A nanobody against a Clp protease N-terminal domain-containing protein

A glutamate stands out from a helix near the end of the target chain, a negative charge among mostly nonpolar neighbours. The target is a Clp protease N-terminal domain-containing protein from Alphaproteobacteria, possibly just one domain of it. All structures and binding effects described here are computed rather than measured.

Target sequence: MFGRLKQNFKDMGTIKTLCEAAERIANEAQQKVPGAEHFVLAALELPDGSAMRVFRKLGISREAFAEALREQHRADLRRAGVSEAVIAGSERGVPPLPRPTTLYNAAPSGESLLKGLAALRKRGVSGPLSGVHVLEVVLAMQHGPTIRAFGQLGRDPASVMAATESEMVLAA

Starting nanobody: QLQLVESGGGLVQAGGSLRLSCTASGSYYGMGWFRQGPGKEREFVAYIRWKTGSIYYADSVKGRFTISRDNAKNTLYLQMNSLKSEDTAVYYCAARRPGGRGVAVWGKGTRVTVSS

Computed backbone of the complex, before any changes:
Amino acid sequence: MFGRLKQNFKDMGTIKTLCEAAERIANEAQQKVPGAEHFVLAALELPDGSAMRVFRKLGISREAFAEALREQHRADLRRAGVSEAVIAGSERGVPPLPRPTTLYNAAPSGESLLKGLAALRKRGVSGPLSGVHVLEVVLAMQHGPTIRAFGQLGRDPASVMAATESEMVLAA
Amino acid sequence: QLQLVESGGGLVQAGGSLRLSCTASGSYYGMGWFRQGPGKEREFVAYIRWKTGSIYYADSVKGRFTISRDNAKNTLYLQMNSLKSEDTAVYYCAARRPGGRGVAVWGKGTRVTVSS
Repeated sequence: MFGRLKQNFKDMGTIKTLCEAAERIANEAQQKVPGAEHFVLAALELPDGSAMRVFRKLGISREAFAEALREQHRADLRRAGVSEAVIAGSERGVPPLPRPTTLYNAAPSGESLLKGLAALRKRGVSGPLSGVHVLEVVLAMQHGPTIRAFGQLGRDPASVMAATESEMVLAA
Repeated sequence: QLQLVESGGGLVQAGGSLRLSCTASGSYYGMGWFRQGPGKEREFVAYIRWKTGSIYYADSVKGRFTISRDNAKNTLYLQMNSLKSEDTAVYYCAARRPGGRGVAVWGKGTRVTVSS
């Protein structure tokens, strides 16, 4: 019982770190609120290193993945009918006004990710919340910019999930 | 509950082949092979997901090792061909339990020695 409470405090700190990094990353990419893809980039900054180890197994640099996400975002805007002039303008780097402090200002995929992370204890997941848990939750969605970015880089989602799961086995 | 028993290790000359087996006494989400060489940390070798059958190999074994499973026998195999001295290690089977428990179950390991 009390060991779970201490674990919950550590997880809350990790979630705070993820939210802050994901918001910064989204804002740097000219997006007001973070989606699940920005939480993946945030997970690569976590001190546990597990998400970065998965990327190394896949032979994917952080920079290559970030570029793939930018291209997928441009593709999304084109599919929504946004002109090339507007797409180019959205990359001007307009800084956000006061940042939201918590989870309620994430995009729908970001909210789904945070709900998935919060539910990990109900699933009986042991050990501290880490970058591989972010990857697992996002990959389980089976759609979205993260999946398409991996595909653009030549990695199908089942292979990325297998690499993620193998890292979970080693970390346990 | 879930228990894993490895077998098939032994001494083999470089260029040779071995097949490792891992029999599980229960349900699992995914299962894989890991190894620990002398003075080294445990490292990933090969993994297969239960539901999709998706397979991932470490670069060092790709093309030489093949992971497979027999669902009727609840057994995971690792066919190791073109063995090198660098493959000398204790090989472990490990599995994730279904339902997201997160805890890996490890076998005791089976020793593989590749002589030159």

Residues are numbered sequentially along each chain, not by an antibody scheme. The glutamate is target Glu165, which forms salt bridges with binder Arg49 and Arg96 and touches binder Tyr29 and Tyr47. One helical turn along, target Val169 meets binder Phe34, Arg96, Ala104 and Trp106. Each mutant is made from the incumbent, the best design so far, and compared with it. All substitutions are in the binder.

The first mutant changes Tyr47 to Gln and Gly100 to Glu, and is far less likely to bind, by the model. Tyr47, at the start of the second binding loop, lies against target Ala162, Glu165 and Ser166, while Gly100, in the third loop, shares a backbone hydrogen bond with target Val125. The mutant cannot be placed reliably on the target. Glutamine may cover the helix less well than a ring, and glutamate may restrict the loop.

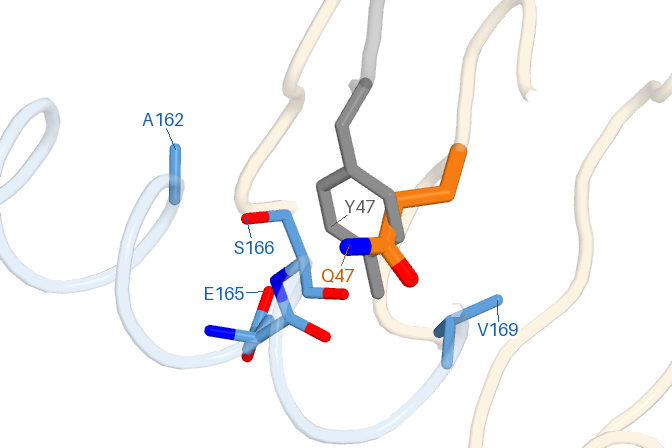
Tyr47 to Gln, with the old side chain gray, the new one orange, and target Ala162, Glu165, Ser166 and Val169 blue. Throughout, dashed lines are the polar contacts of just the one model drawn; the text goes by what most predictions agree on, which may be fewer bonds.

Changing Tyr47 to Lys and Tyr56 to Lys is predicted to be very harmful. Tyr56, just past the second loop, rests on target Lys57 and Ala163 and hydrogen bonds to that lysine's backbone. The new contacts are uncertain, but flexible, charged chains are probably poor replacements for rings lying over alanines.

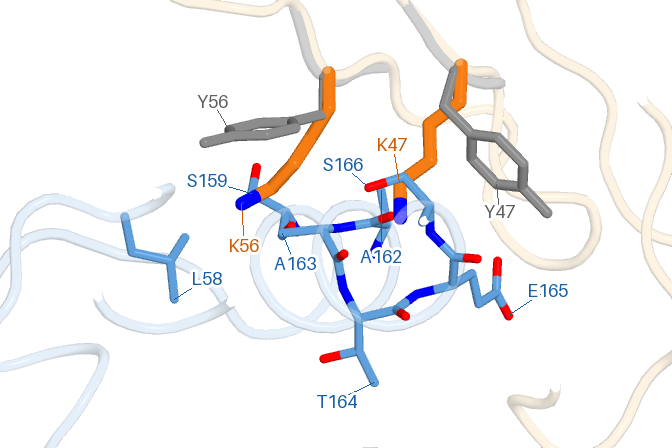
Tyr47 to Lys and Tyr56 to Lys, overlaid on the earlier complex beside target Ala162, Ala163 and Glu165.

With Arg49 to Asn, Gly100 to Ser and Arg101 to Leu, the predicted effect is negative. Besides forming its salt bridge, Arg49 stretches from the second loop across target Met161 and Ala162, whereas Arg101 only brushes the target from Arg123 to Ser126. No dependable complex emerges. Asparagine's shorter reach and lack of charge are plausible causes, though the third-loop changes could contribute.

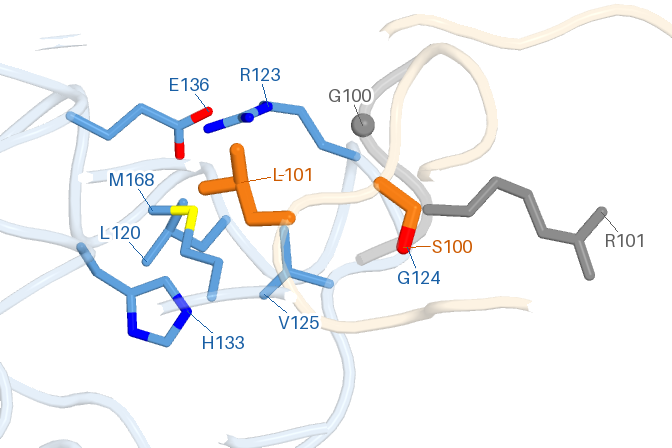
Gly100 to Ser and Arg101 to Leu, overlaid on the earlier complex near target Arg123, Gly124 and Val125.

The mutant carrying Arg96 to Asn and Gly100 to His is expected to be a much weaker binder. From the base of the third loop, Arg96 pairs with target Glu136 and Glu165. A neutral amide cannot replace those salt bridges, which may be why the model finds no convincing placement.

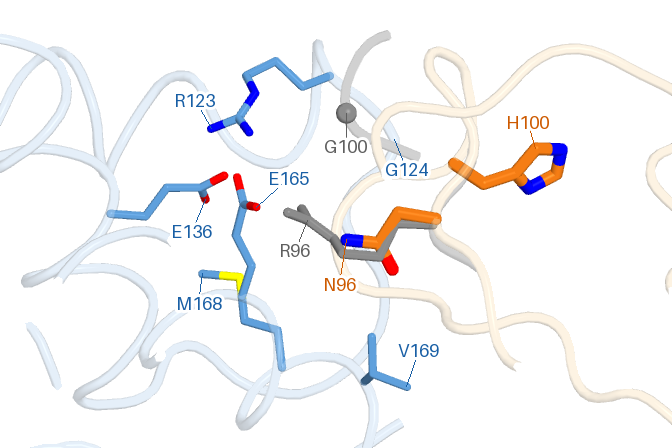
Arg96 to Asn and Gly100 to His, overlaid on the earlier complex with target Arg123, Glu136 and Glu165.

Tyr47 to Leu together with Arg49 to Lys has a large negative predicted effect. Both original residues press on target Ala162 and Glu165, and where their replacements sit is unresolved. Leucine remains hydrophobic and lysine remains positive, so the shape or hydrogen bonding of at least one original side chain seems to matter.

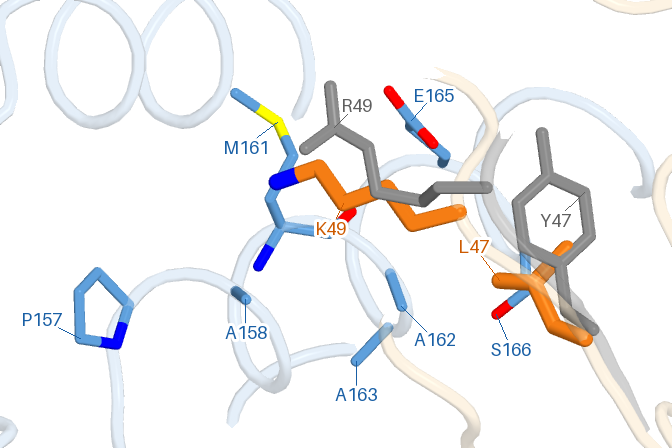
Tyr47 to Leu and Arg49 to Lys, overlaid on the earlier complex along target Met161, Ala162 and Glu165.

Substituting Tyr29 to Asp and Ala104 to Ser makes binding less likely, by the model. Tyr29, in the first loop, contacts target Glu165, and Ala104, late in the third, contacts target Val169. Both positions become more polar, but without a trustworthy structure the contacts do not show which change is responsible.

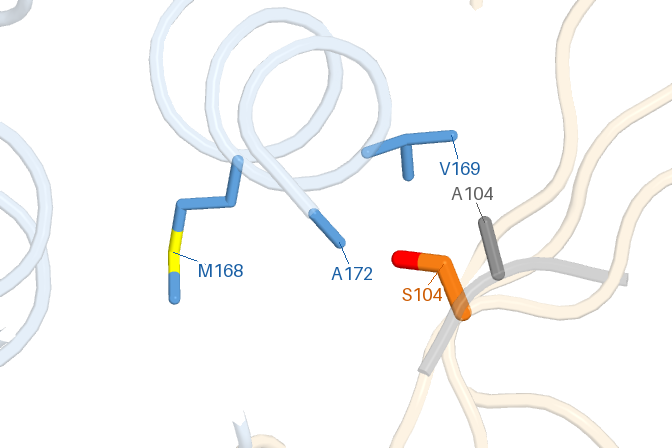
Ala104 to Ser beside target Met168, Val169 and Ala172.

The combination of Tyr47 to Phe, Ser54 to Gly and Tyr56 to His is predicted to be harmful. Position 47 keeps its ring but loses its hydroxyl, glycine removes a side chain next to target Ala158, and histidine may fall short of the backbone of target Lys57. Any of these could matter, since the mutant's placement is uncertain.

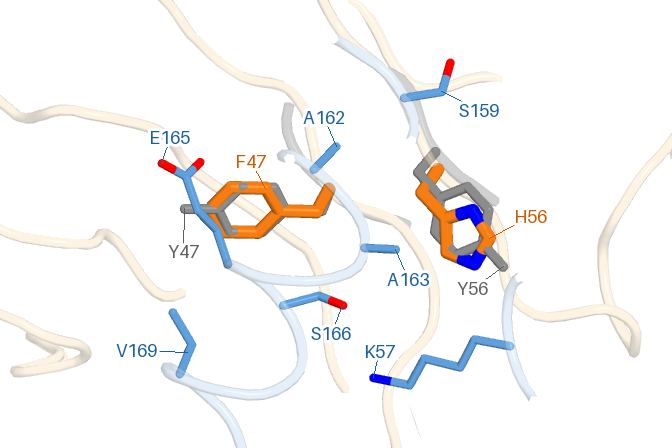
Tyr47 to Phe and Tyr56 to His with target Lys57, Ala162, Ala163 and Glu165.

Arg96 to Thr with Gly99 to Ser is expected to give a much weaker binder. Gly99 only grazes target Arg123, so the likelier cost is the loss of Arg96's salt bridges. No reliable structure confirms this, but it agrees with the earlier mutant that made position 96 neutral.

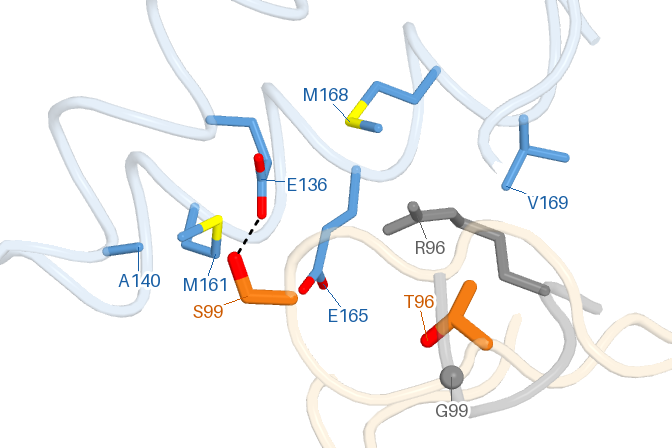
Arg96 to Thr and Gly99 to Ser with target Glu136, Glu165 and Val169.

For Tyr29 to Lys and Arg49 to Trp, the predicted effect is negative. Both original residues touch target Glu165, and the new arrangement is unclear. Tryptophan offers bulk but no charge, and a lysine at position 29 apparently does not make up for the missing salt bridge.

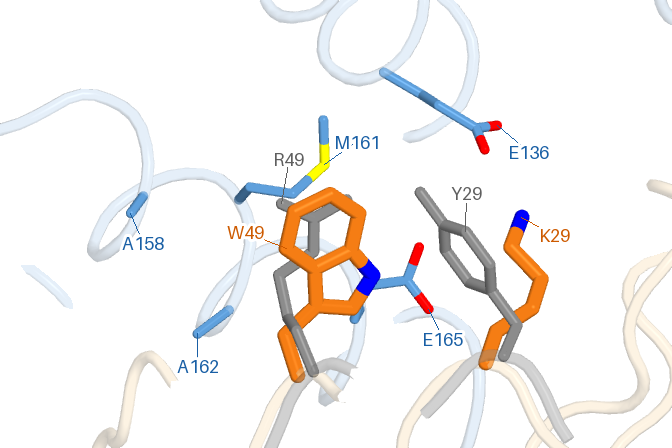
Tyr29 to Lys and Arg49 to Trp near target Met161, Ala162 and Glu165.

The mutant with Tyr56 to Ile and Gly102 to Ile is more likely to bind, by the model, and becomes the incumbent. Ile56 gives up the tyrosine's hydrogen bond but stays against target Lys57 and Ala163 and adds Ala162. In the third loop, Ile102 settles on target Val125, which glycine hardly reaches, and binder Phe44 gains contact with target Lys57. Better nonpolar packing is a reasonable explanation, though neither substitution is tested alone.

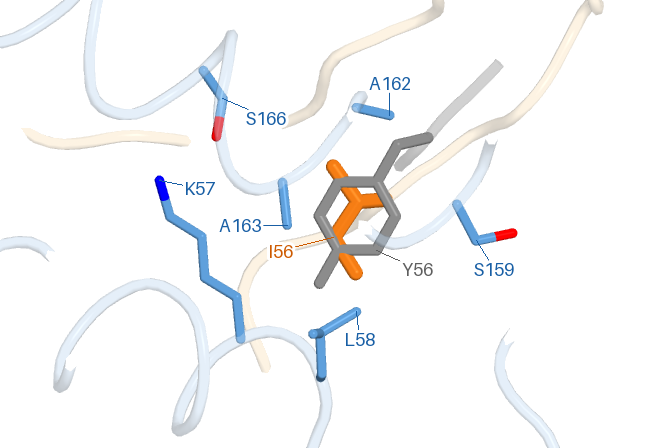
Tyr56 to Ile among target Lys57, Leu58, Ala162 and Ala163.

Changing Arg49 to Ile and Ser54 to Asp is predicted to be very harmful. Isoleucine cannot form Arg49's salt bridge to target Glu165, and aspartate puts a charge where serine lies against target Ala158. Either could explain why no credible complex is found.

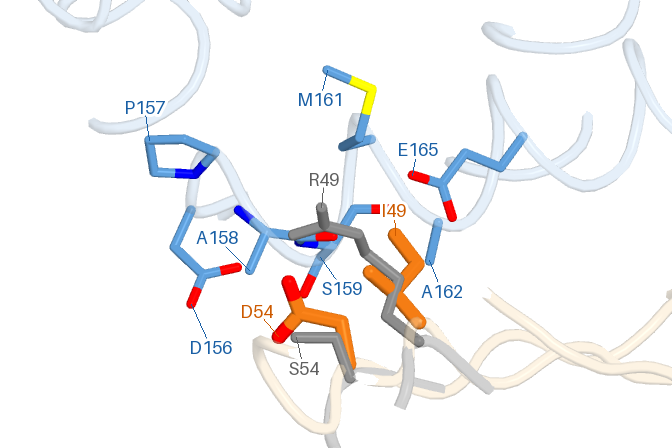
Arg49 to Ile and Ser54 to Asp, overlaid on the earlier complex near target Ala158, Met161 and Glu165.

Tyr29 to Glu with Ile102 to Asn has a positive predicted effect, and both substitutions are kept. Tyr29 makes only glancing contact with target Glu165 in the incumbent, and Glu29 now brings a like charge close to it. Asn102 trades packing on target Val125 for faint contacts there and with Ser126, Met168 and Ala172. Binder Arg96 picks up contact with target Val169, but the contacts do not really explain the gain.

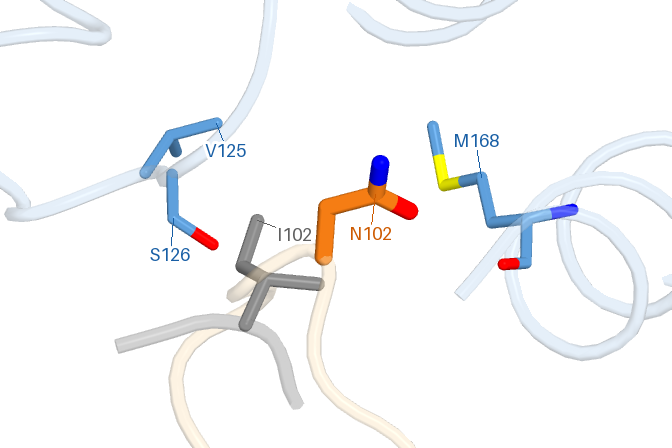
Ile102 to Asn near target Val125, Ser126 and Met168, with the earlier binder overlaid on the new complex.

Together, Thr52 to Asp, Arg97 to Leu and Ala104 to Ser are expected to make a stronger binder, which becomes the incumbent. Ser104 keeps alanine's contact with target Val169 and adds a hydrogen bond to its backbone. Asp52 just reaches target Ala158, while Thr52 and both residues at position 97 have no lasting contact. The new bond is a tempting explanation, but it is not isolated, and the same serine appears in the unfavorable mutant with Asp29.

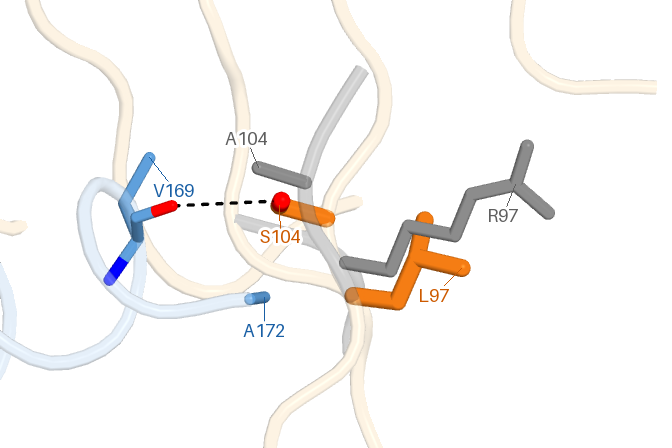
Ala104 to Ser and Arg97 to Leu with target Val169 and Ala172.

Asp52 to Ser with Ile56 to Tyr is less likely to bind, by the model. Ser52 loses the light touch on target Ala158. Ile56 now sits on target Ala162 and Ala163; tyrosine keeps these, adds target Leu58 and Ser159, and restores the bond to the Lys57 backbone. These richer contacts do not account for the result.

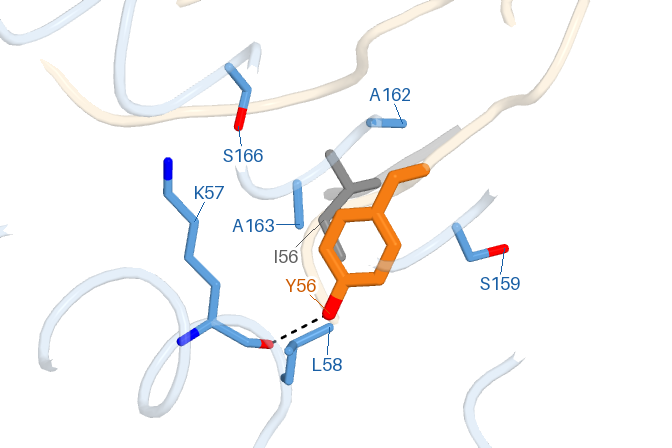
Ile56 to Tyr with target Lys57, Leu58, Ser159, Ala162 and Ala163.

Pairing Ile56 to Tyr with Val103 to Pro is predicted to be harmful. Tyrosine makes the same contacts as in the preceding mutant. Pro103 skims target Ala172, whereas valine has no steady partner, and binder Arg96 stops packing against target Glu165. Proline may shift the third loop, though the tyrosine could also be responsible.

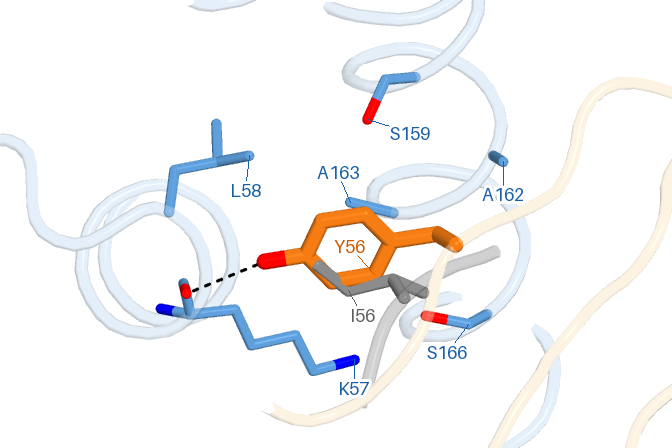
Ile56 to Tyr beside target Leu58, Ser159, Ala162 and Ala163.

A mutant combining Arg49 to Asn, Ile56 to Tyr and Asn102 to Arg is expected to be a far weaker binder. In the incumbent, Asn102 has a backbone hydrogen bond with target Ser126, and Arg49 still pairs with target Glu165. The mutant's position is unresolved, but losing Arg49 is a likely contributor, since every mutant lacking it fares worse.

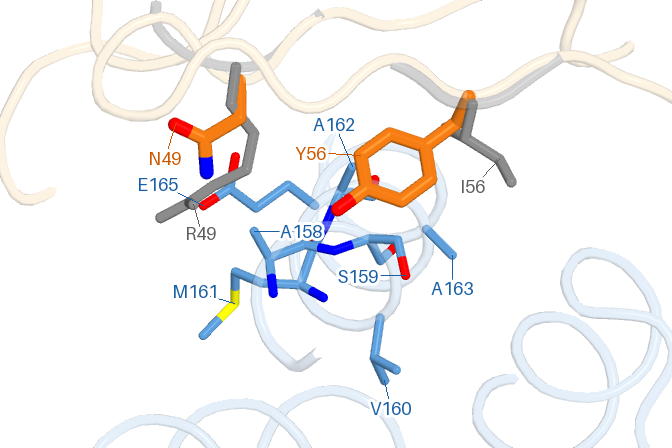
Arg49 to Asn and Ile56 to Tyr, overlaid on the earlier complex along target Met161, Ala162, Ala163 and Glu165.

With Ile55 to Thr and Ile56 to Tyr, the predicted effect is negative. Thr55 gains a backbone hydrogen bond with target Ser159, where isoleucine has no stable contact. Tyr56 again bonds to the backbone of target Lys57 and touches Leu58, and binder Asn102 gains a hydrogen bond to target His133. The added bonds leave the outcome unexplained, a reminder that more contacts need not mean better predicted binding.

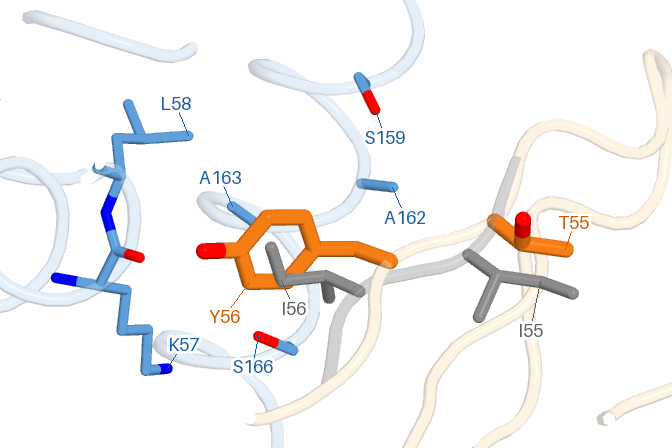
Ile55 to Thr and Ile56 to Tyr with target Lys57, Leu58, Ser159 and Ala163.

The best design overall carries Tyr29 to Glu, Thr52 to Asp, Tyr56 to Ile, Arg97 to Leu, Gly102 to Asn and Ala104 to Ser. By the model it is far more likely to bind than the starting nanobody, although confidence in its interface is only moderate.

Final sequence: QLQLVESGGGLVQAGGSLRLSCTASGSYEGMGWFRQGPGKEREFVAYIRWKDGSIIYADSVKGRFTISRDNAKNTLYLQMNSLKSEDTAVYYCAARLPGGRNVSVWGKGTRVTVSS

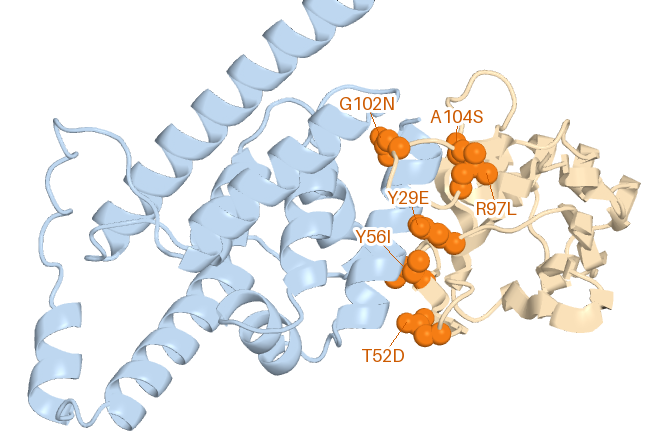
The whole final complex, with the target pale blue, the binder pale orange, and side chains that differ from the start as orange spheres.

The predictions favor a binder that meets the target's glutamates with arginines: Arg49 for target Glu165 and Arg96 for target Glu136. They also favor Tyr47, which in the final design both covers and hydrogen bonds to target Glu165. Around this core, the binder's aromatic Phe34 and Trp106 cover target Val169 and Leu170, and Phe44 meets target Lys57 and Ser166, though these framework residues are never varied.

At the edges, the favored design has a branched, nonpolar Ile56 over target Ala162 and Ala163, a small hydrogen bond donor in Ser104 beside target Val169, and Asn102 near target Ser126. Glu29, Asp52 and Leu97 come along without a clear structural reason. The predictions argue against replacing Tyr47, Arg49 or Arg96, even with similar residues, against restoring tyrosine at position 56, and, less clearly, against adding a side chain at Gly100. Because every mutant combines substitutions, each preference is an inference from the overall pattern.